Side-chain preferences of an antibody Fv against an Alistipes single-stranded DNA-binding protein

The binder, an antibody Fv, covers a glycine-rich turn of the Alistipes single-stranded DNA-binding protein and the neighbouring strands, which carry aromatic and charged side chains. Nothing here has been measured: all structures and effects on binding are computed.

Target sequence: MKRITITGNLGKDAECREGQGGHKFVSFSVAYAERDTDAKDEQGNPIKEAQWADCEIYVKPENSAEGIVNLLKKGRFIYVEAYDKVEAWLDKENKPRARVIYRVTNFQV

Starting design: VH: QVQLQQSGAELMKPGASVKISCKATGYYIDSYMMEWVKQRPGHGLEWIGEIYADIGEINYNEKFKGKATFTADTSSNTAYMQLSSLTSEDSAVYYCARFVNFKYEDMSYWGQGTSVTVSS VL: DIKMTQSPSSMYASLGERVTITCKASQDISKSLSWFQQKPGKSPKTLIYRSSNREDGVPSRFSGSGSGQDYSLTISSLEYEDMGIYYCLQQLKAPLTFGSGTKLEIK

Here is the predicted structure of the unmutated complex.
Amino acid sequence: MKRITITGNLGKDAECREGQGGHKFVSFSVAYAERDTDAKDEQGNPIKEAQWADCEIYVKPENSAEGIVNLLKKGRFIYVEAYDKVEAWLDKENKPRARVIYRVTNFQV
Amino acid sequence: QVQLQQSGAELMKPGASVKISCKATGYYIDSYMMEWVKQRPGHGLEWIGEIYADIGEINYNEKFKGKATFTADTSSNTAYMQLSSLTSEDSAVYYCARFVNFKYEDMSYWGQGTSVTVSS
Amino acid sequence: DIKMTQSPSSMYASLGERVTITCKASQDISKSLSWFQQKPGKSPKTLIYRSSNREDGVPSRFSGSGSGQDYSLTISSLEYEDMGIYYCLQQLKAPLTFGSGTKLEIK
């Protein structure tokens, strides 16, 4: 069994995207870690950059996503349980692209 | 290189059931919605419903509830539609299709169609 | 259910002519509309998605436009291979509903 848990803060407000037939996906990104960059501040310390997990919550056509969107605002600390999924597509230049999406099965703010 | 290959034509008696297969190659069926569409001779296109195997969501057009049943077998990468209690009104060409994904603007694909003929 | 009223039901046009086919939805469908072409003996093929986006491999003479309830498909200069039946589909709300089709024939 593979279980994925992610904790961190939202980088911006969650967005609801409505697809065909009223299927909804609430998308947000969680800053779960930091790493050093090559750049340095005035004291010579490495400037850090956030590491992000892209999360999606599916909402059925008959249900509202409003409550979830209102809970998931910029800076909110969140606990996420999810499974990972690779999404792959061809971009507008016909180049293969892929990303990891975390399909949320449970969350807590 | 994506292809949807449907099972062959069926000649059926009234009251029987038929199961149409739609085998996908070039992608995994649990990553996209699969649509089912009916076309009767001299009539237009009619949406039967859809299945999203990843999440386990199935949506039927109310007109086809009790008539059509969708399933998917991810191990064979094949979607199925069963039509029950066949009548002459079920004589049609049936298509499986993957429509354009709004998120990534992926290409659409249609199966070649399966002709079902219900004899009197 | 959202009703799609497609017109004309059939038409004849000459090679090189500009052709326009329309669909009207019974309510605002927010550009959630596709256009399909079905050539004789073939399965449908998607031409346009989300009102105005041409799918890869579709000739540039095909264009879609519209918003709200009113949508159109235009063929800027008709070619022989464009003969067939054209359908619109609203994709905003289930049940997804097709227009009744437009049969396009060459004079």
């Amino acid at each position: 069994m593979k279980r994925i848990t992610i904790t961190g803060n939202l980088g911006k407000d969650a967005e609801c995207r409505e697809g065909q037939g009223g299927h909804k996906f609430v998308s947000f990104s969680v800053a779960y870690a930091e790493r050093d960059t090559d750049a340095k501040d005035e004291q010579g310390n490495p400037i850090k950059e956030a590491q992000w997990a892209d999360c999606e919550i599916y909402v059925k056509p008959e249900n509202s996503a409003e409550g979830i969107v209102n809970l998931l605002k910029k800076g909110r600390f969140i606990y996420v349980e999810a499974y990972d999924k690779v999404e792959a597509w061809l971009d507008k230049e016909n180049k293969p692209r892929a990303r990891v999406i975390y399909r949320v099965t449970n969350f807590q703010v | 290189q994506v292809q949807l290959q449907q099972s062959g034509a069926e000649l059926m008696k009234p009251g029987a059931s038929v199961k149409i297969s739609c085998k996908a190659t070039g992608y995994y069926i649990d990553s996209y919605m699969m649509e089912w569409v009916k076309q009767r001779p001299g009539h237009g296109l009619e949406w039967i419903g859809e299945i999203y195997a990843d999440i386990g969501e199935i949506n039927y057009n109310e007109k086809f509830k009790g008539k059509a049943t969708f399933t998917a077998d991810t191990s064979s990468n094949t979607a199925y539609m069963q039509l029950s209690s066949l009548t002459s009104e079920d004589s049609a060409v049936y298509y499986c299709a993957r429509f354009v994904n709004f998120k990534y603007e992926d290409m659409s694909y249609w199966g070649q169609g399966t002709s079902v003929t219900v004899s009197s | 259910d959202i009703k799609m009223t497609q017109s004309p039901s059939s038409m004849y046009a000459s090679l090189g002519e500009r052709v326009t086919i329309t669909c009207k939805a019974s309510q605002d469908i927010s550009k959630s509309l596709s256009w399909f072409q079905q050539k004789p003996g073939k399965s449908p093929k998607t031409l346009i998605y989300r009102s105005s986006n041409r799918e890869d491999g579709v000739p540039s003479r095909f264009s879609g436009s519209g918003s709200g309830q009113d949508y159109s498909l235009t063929i800027s200069s008709l070619e022989y291979e464009d003969m067939g039946i054209y359908y619109c589909l609203q994709q905003l709300k289930a049940p997804l509903t097709f227009g009744s089709g437009t049969k396009l024939e060459i004079k």

Numbering is sequential along each chain. Initially, heavy Glu35, heavy Glu50 and light Gln91 hydrogen-bond to target Gln20 in the turn, while the second and third heavy-chain loops reach the strands. Each mutant is compared with the reference, the best design so far.

Heavy Asp54→Trp/Tyr104→Trp/Glu105→His probably leaves the binder holding the target far less tightly. Asp54 forms salt bridges with target Lys85 and Arg103, which tryptophan cannot replace. Tyr104 hydrogen-bonds to target Glu87 and Arg99, whereas Glu105 is peripheral. The mutant has no reliable pose, so its contacts are unknown.

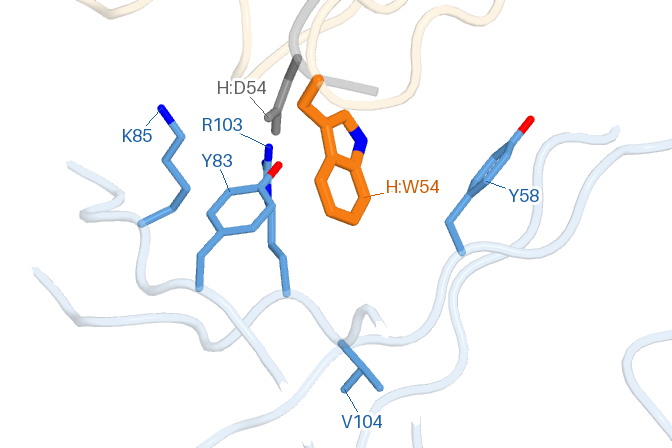
Heavy Asp54→Trp near target Tyr83, Lys85 and Arg103, with the old side chain gray, the new one orange and target residues blue. Throughout, dashed lines are the polar contacts of just the one model drawn; only those that persist from model to model count as bonds in the text.

Under heavy Tyr32→Ala/Glu35→His, predicted affinity goes down. Tyr32 only grazes target Ala88, so disturbing the hydrogen bond from Glu35 to target Gln20 is the likelier cause, although the pose is uncertain and neither mutation is isolated.

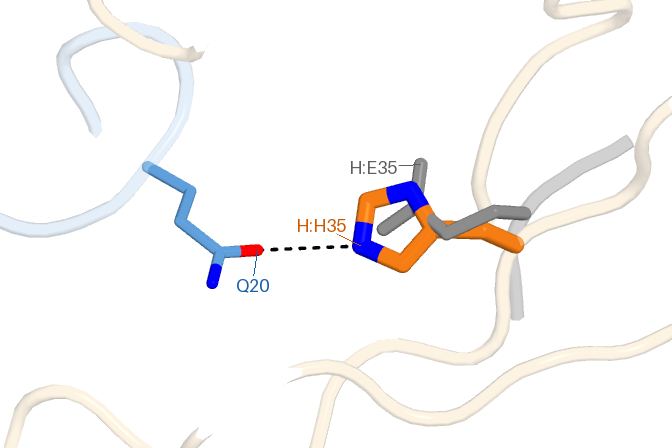
Heavy Glu35→His beside target Gln20.

Modelling suggests that, upon heavy Ser31→Asp/Glu57→Tyr/Lys103→Tyr, the binder loses much of its affinity. Tyrosine cannot keep the salt bridges from Lys103 to target Glu56 and Glu87, while the other two positions have only marginal contacts in the reference. Without a dependable pose, the cause remains open.

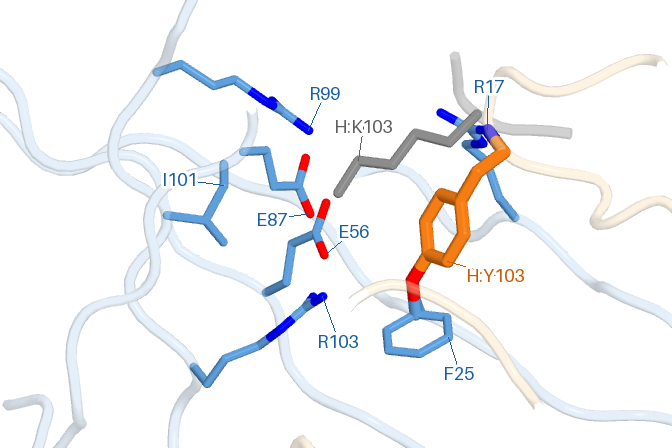
Heavy Lys103→Tyr among target Arg17, Glu56, Glu87, Arg99 and Arg103.

Heavy Phe99→Val is predicted to fall below the reference, again with an uncertain pose. Phe99 scarcely reaches target Gln20, so direct contacts explain little; its ring may instead support the third heavy loop.

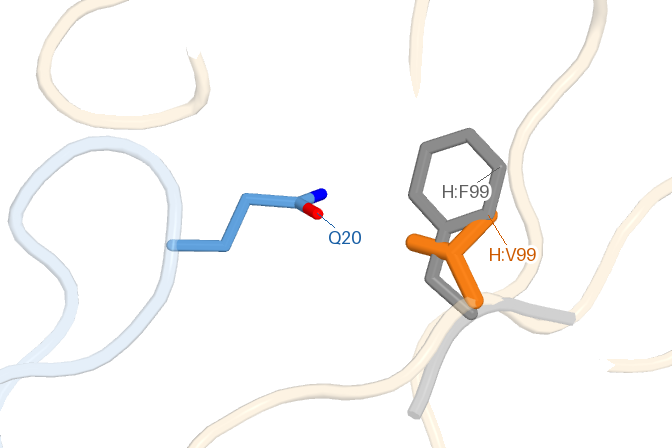
Heavy Phe99→Val near target Gln20.

In all likelihood, heavy Tyr32→Leu/Asp54→Asn/Phe102→Tyr greatly weakens binding in the model, and no clear pose emerges. Asparagine keeps the shape of Asp54 but lacks the charge that pairs with target Lys85 and Arg103. Tyrosine also adds a hydroxyl to a ring resting on target Gly19 and Gln20. Either could contribute.

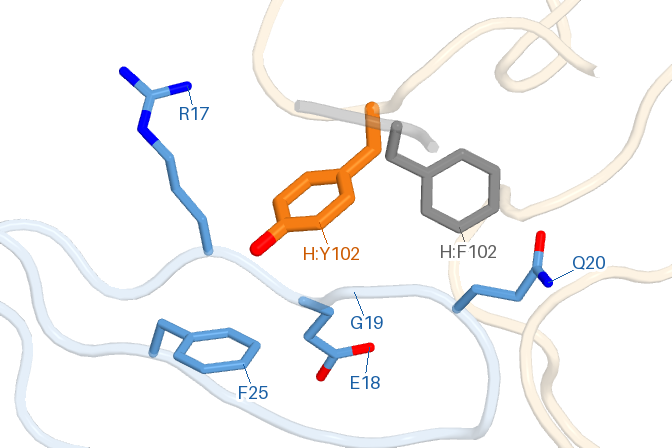
Heavy Phe102→Tyr near target Gly19, Gln20 and Phe25.

With heavy Ser31→Gly/Tyr52→Gln, computed affinity drops sharply. Ser31 is marginal, but Tyr52 lies against target Phe25 and hydrogen-bonds to target Arg103. Glutamine probably cannot replace that aromatic packing, though the mutant's pose is unresolved.

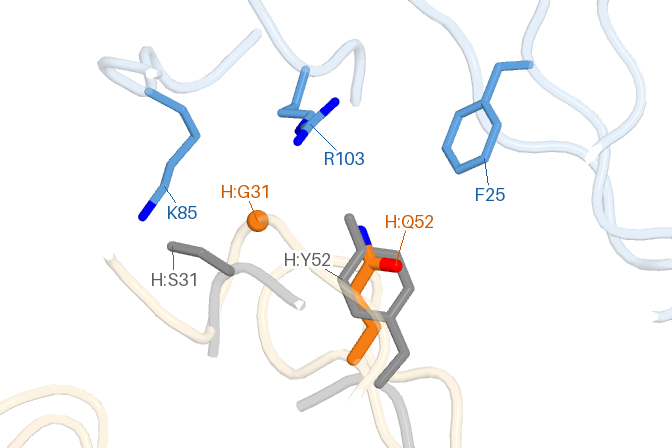
Heavy Tyr52→Gln and Ser31→Gly with target Phe25, Lys85 and Arg103.

The model indicates that heavy Asp54→Trp/Glu57→Asp costs the binder much of its affinity and leaves its placement uncertain. The acid facing target Lys85 and Arg103 is again removed, while the one near target Tyr58 and Lys60 is shortened.

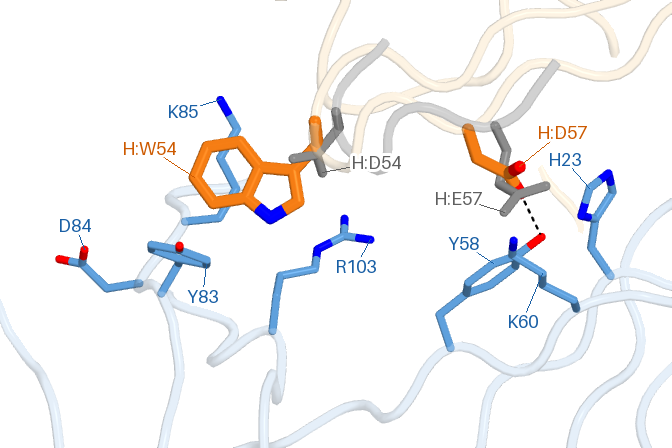
Heavy Asp54→Trp and Glu57→Asp near target Tyr58, Lys60, Lys85 and Arg103.

The prediction places heavy Phe102→Asn/Tyr104→Trp below the reference, without a trustworthy pose. Asparagine offers less packing surface to target Gly19 and Gln20, and tryptophan lacks the hydroxyl suited to target Glu87 and Arg99.

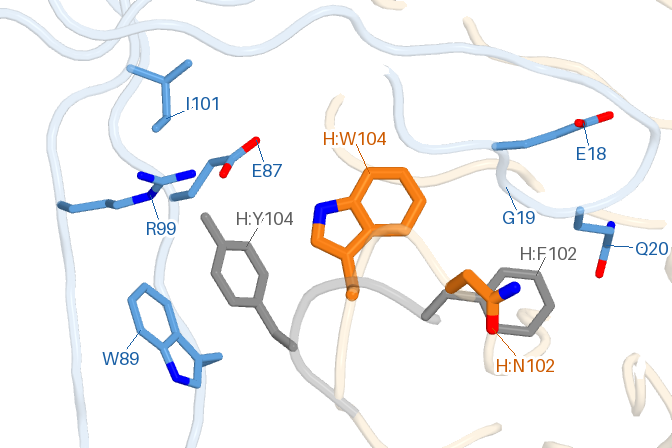
Heavy Tyr104→Trp and Phe102→Asn, laid onto the reference pose, near target Gly19, Gln20, Glu87 and Arg99.

Heavy Asp54→Phe/Glu57→Asp with light Leu96→His is expected to bind far less tightly. Position 54 loses its charge once more, and a polar ring replaces the leucine lying against target Gln20. No reliable pose separates these effects.

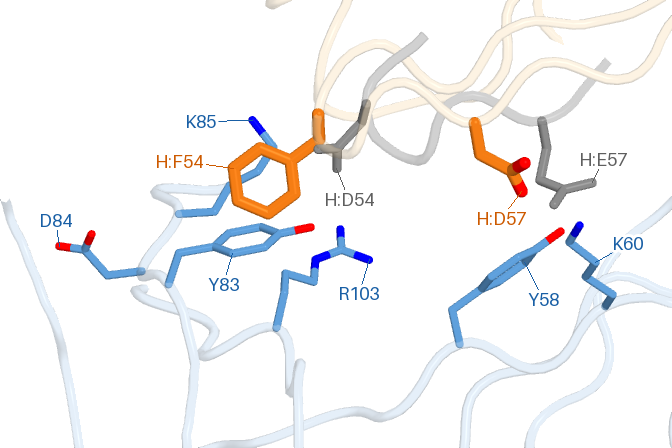
Heavy Asp54→Phe and Glu57→Asp near target Lys60, Tyr83, Lys85 and Arg103.

Under heavy Tyr104→Arg, modelled affinity declines. Arginine forms a salt bridge with target Glu87 and still lies against target Trp89, but the hydrogen bond to target Arg99 disappears, and heavy Phe102 leaves target Gln20. The new ion pair apparently does not repay these losses.

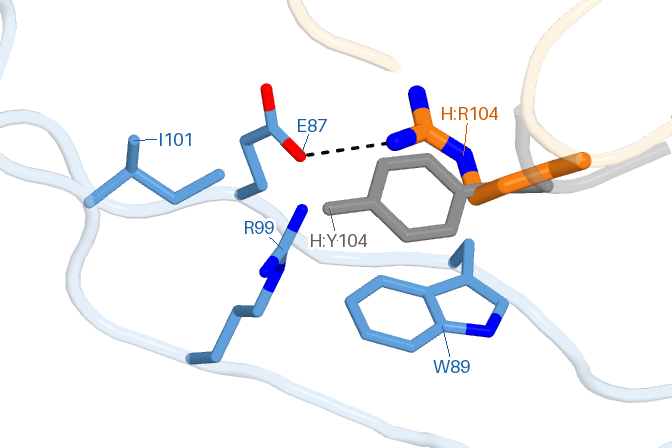
Heavy Tyr104→Arg with target Glu87, Trp89 and Arg99.

Modelling suggests a large loss of affinity upon heavy Glu57→Tyr, with no settled pose. Glu57 only brushes target Tyr58 and Lys60, so its contacts do not explain the size of the effect. This mutation alone might account for the earlier triple mutant containing it.

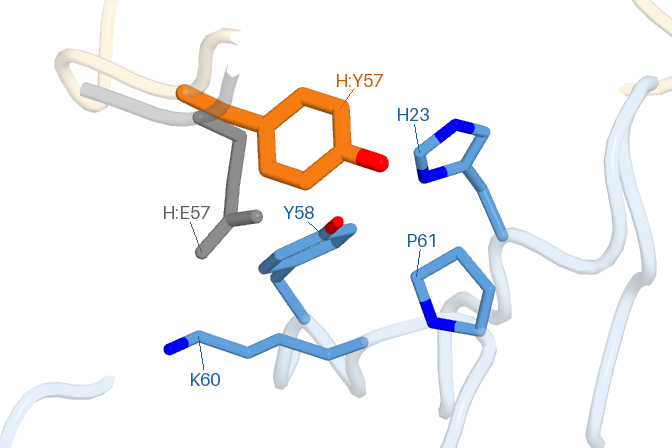
Heavy Glu57→Tyr near target Tyr58 and Lys60.

Heavy Asp54→Glu/Lys103→Asp is predicted to rise above the reference, and it becomes the new one. Glu54 keeps both salt bridges and the hydrogen bond to target Tyr83, while its longer chain adds packing against target Tyr83 and Arg103. Asp103 gives up the lysine's salt bridges, but removes a positive charge near target Arg99 and Arg103 and pairs with target Arg17. The pose shifts: heavy Asn101 engages target Gln20, heavy Phe102 moves from there to target Glu18, and heavy Tyr104 leaves target Glu87. Neither mutation can be credited alone.

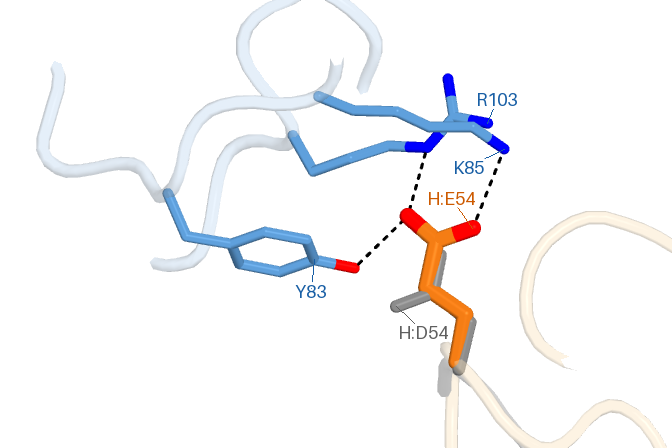
Heavy Asp54→Glu with target Tyr83, Lys85 and Arg103.

Heavy Ile55→Phe probably tightens binding, by the model's estimate, and is carried forward. Isoleucine already touches target Phe25 and Tyr58; the ring keeps both and reaches target Arg103, plausibly filling this aromatic patch better. Heavy Tyr52 moves from target Phe25 to Tyr58, and heavy Asp30 gains a salt bridge with target Lys85.

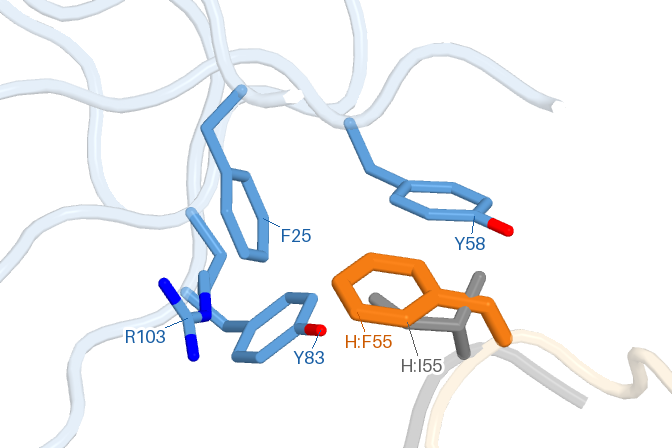
Heavy Ile55→Phe among target Phe25, Tyr58, Tyr83 and Arg103.

Under heavy Asp103→Pro with light Ser32→Trp/Ala94→Leu, predicted affinity goes up, and this mutant becomes the reference. Proline surrenders the salt bridge to target Arg17 and hydrogen bonds to the target Glu18 backbone, and heavy Asp30 and Glu57 also lose salt bridges. However, light Trp32 covers target Gly19 and Gln20, where serine made no steady contact, and light Leu94 packs against target Gly21 and Pro61, where alanine barely reached. Enclosing the turn may outweigh the polar losses, though the contributions are not separated.

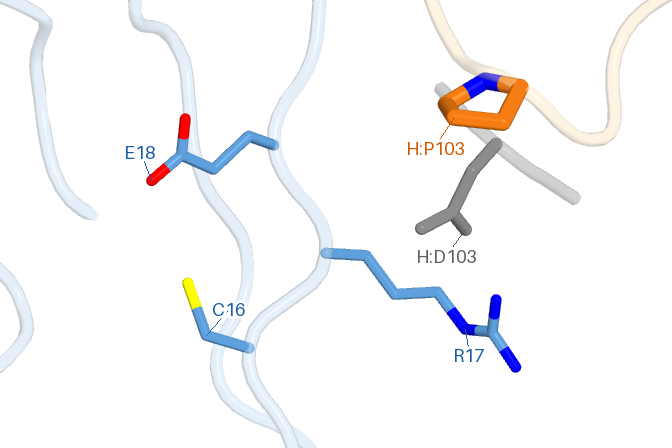
Heavy Asp103→Pro beside target Arg17 and Glu18.

According to the model, heavy Tyr52→His/Phe102→Leu causes a large loss of affinity. Histidine makes no steady contact where tyrosine lay against target Phe25 and Tyr58. Leucine keeps only target Phe25 from a patch that also included Glu18, Gly19 and His23. Both side chains may be too small.

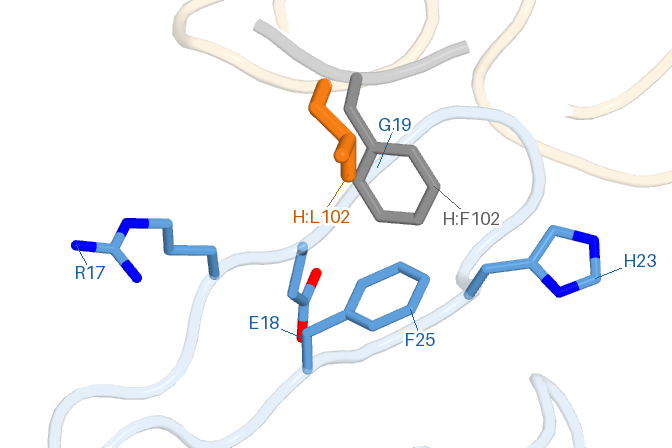
Heavy Phe102→Leu near target Glu18, Gly19, His23 and Phe25.

Computation places heavy Phe102→Glu below the reference. Glutamate gains a salt bridge with target Arg17 but abandons the ring's packing, and heavy Asn101 loses a hydrogen bond to target Gln20. Broad packing seems worth more here than an ion pair.

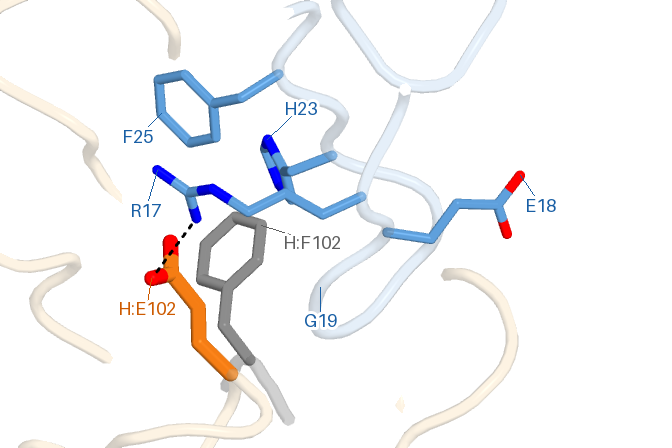
Heavy Phe102→Glu near target Arg17, His23 and Phe25.

The best design therefore carries heavy Asp54→Glu/Ile55→Phe/Lys103→Pro and light Ser32→Trp/Ala94→Leu. It has a confidently modelled interface and is predicted to bind far better than the start.

Final design: VH: QVQLQQSGAELMKPGASVKISCKATGYYIDSYMMEWVKQRPGHGLEWIGEIYAEFGEINYNEKFKGKATFTADTSSNTAYMQLSSLTSEDSAVYYCARFVNFPYEDMSYWGQGTSVTVSS VL: DIKMTQSPSSMYASLGERVTITCKASQDISKWLSWFQQKPGKSPKTLIYRSSNREDGVPSRFSGSGSGQDYSLTISSLEYEDMGIYYCLQQLKLPLTFGSGTKLEIK

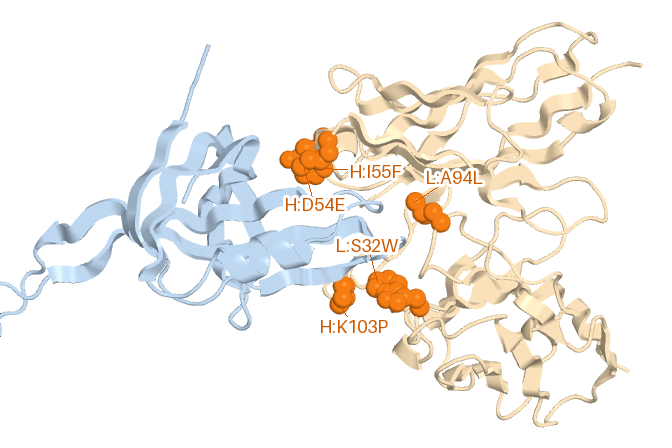
The final complex, with the target pale blue, the binder pale orange and side chains that differ from the start as orange spheres.

The predictions favour a binder that encloses target Gln20, with hydrogen bonds from heavy Glu35, Glu50 and Asn101 and light Gln91, and nonpolar cover around the turn from light Trp32, Leu94 and Leu96. They favour aromatic rings at heavy 52, 55 and 102, over the patch around target Phe25, and an acid at heavy 54 facing target Lys85 and Arg103. Every mutant lacking that acid fares much worse, although each carries other mutations. Heavy 103 appears not to need a charge. The changes to avoid are trading rings for salt bridges at heavy 102 or 104, and assuming that slight contact makes a position free, as at heavy Glu57 and Phe99.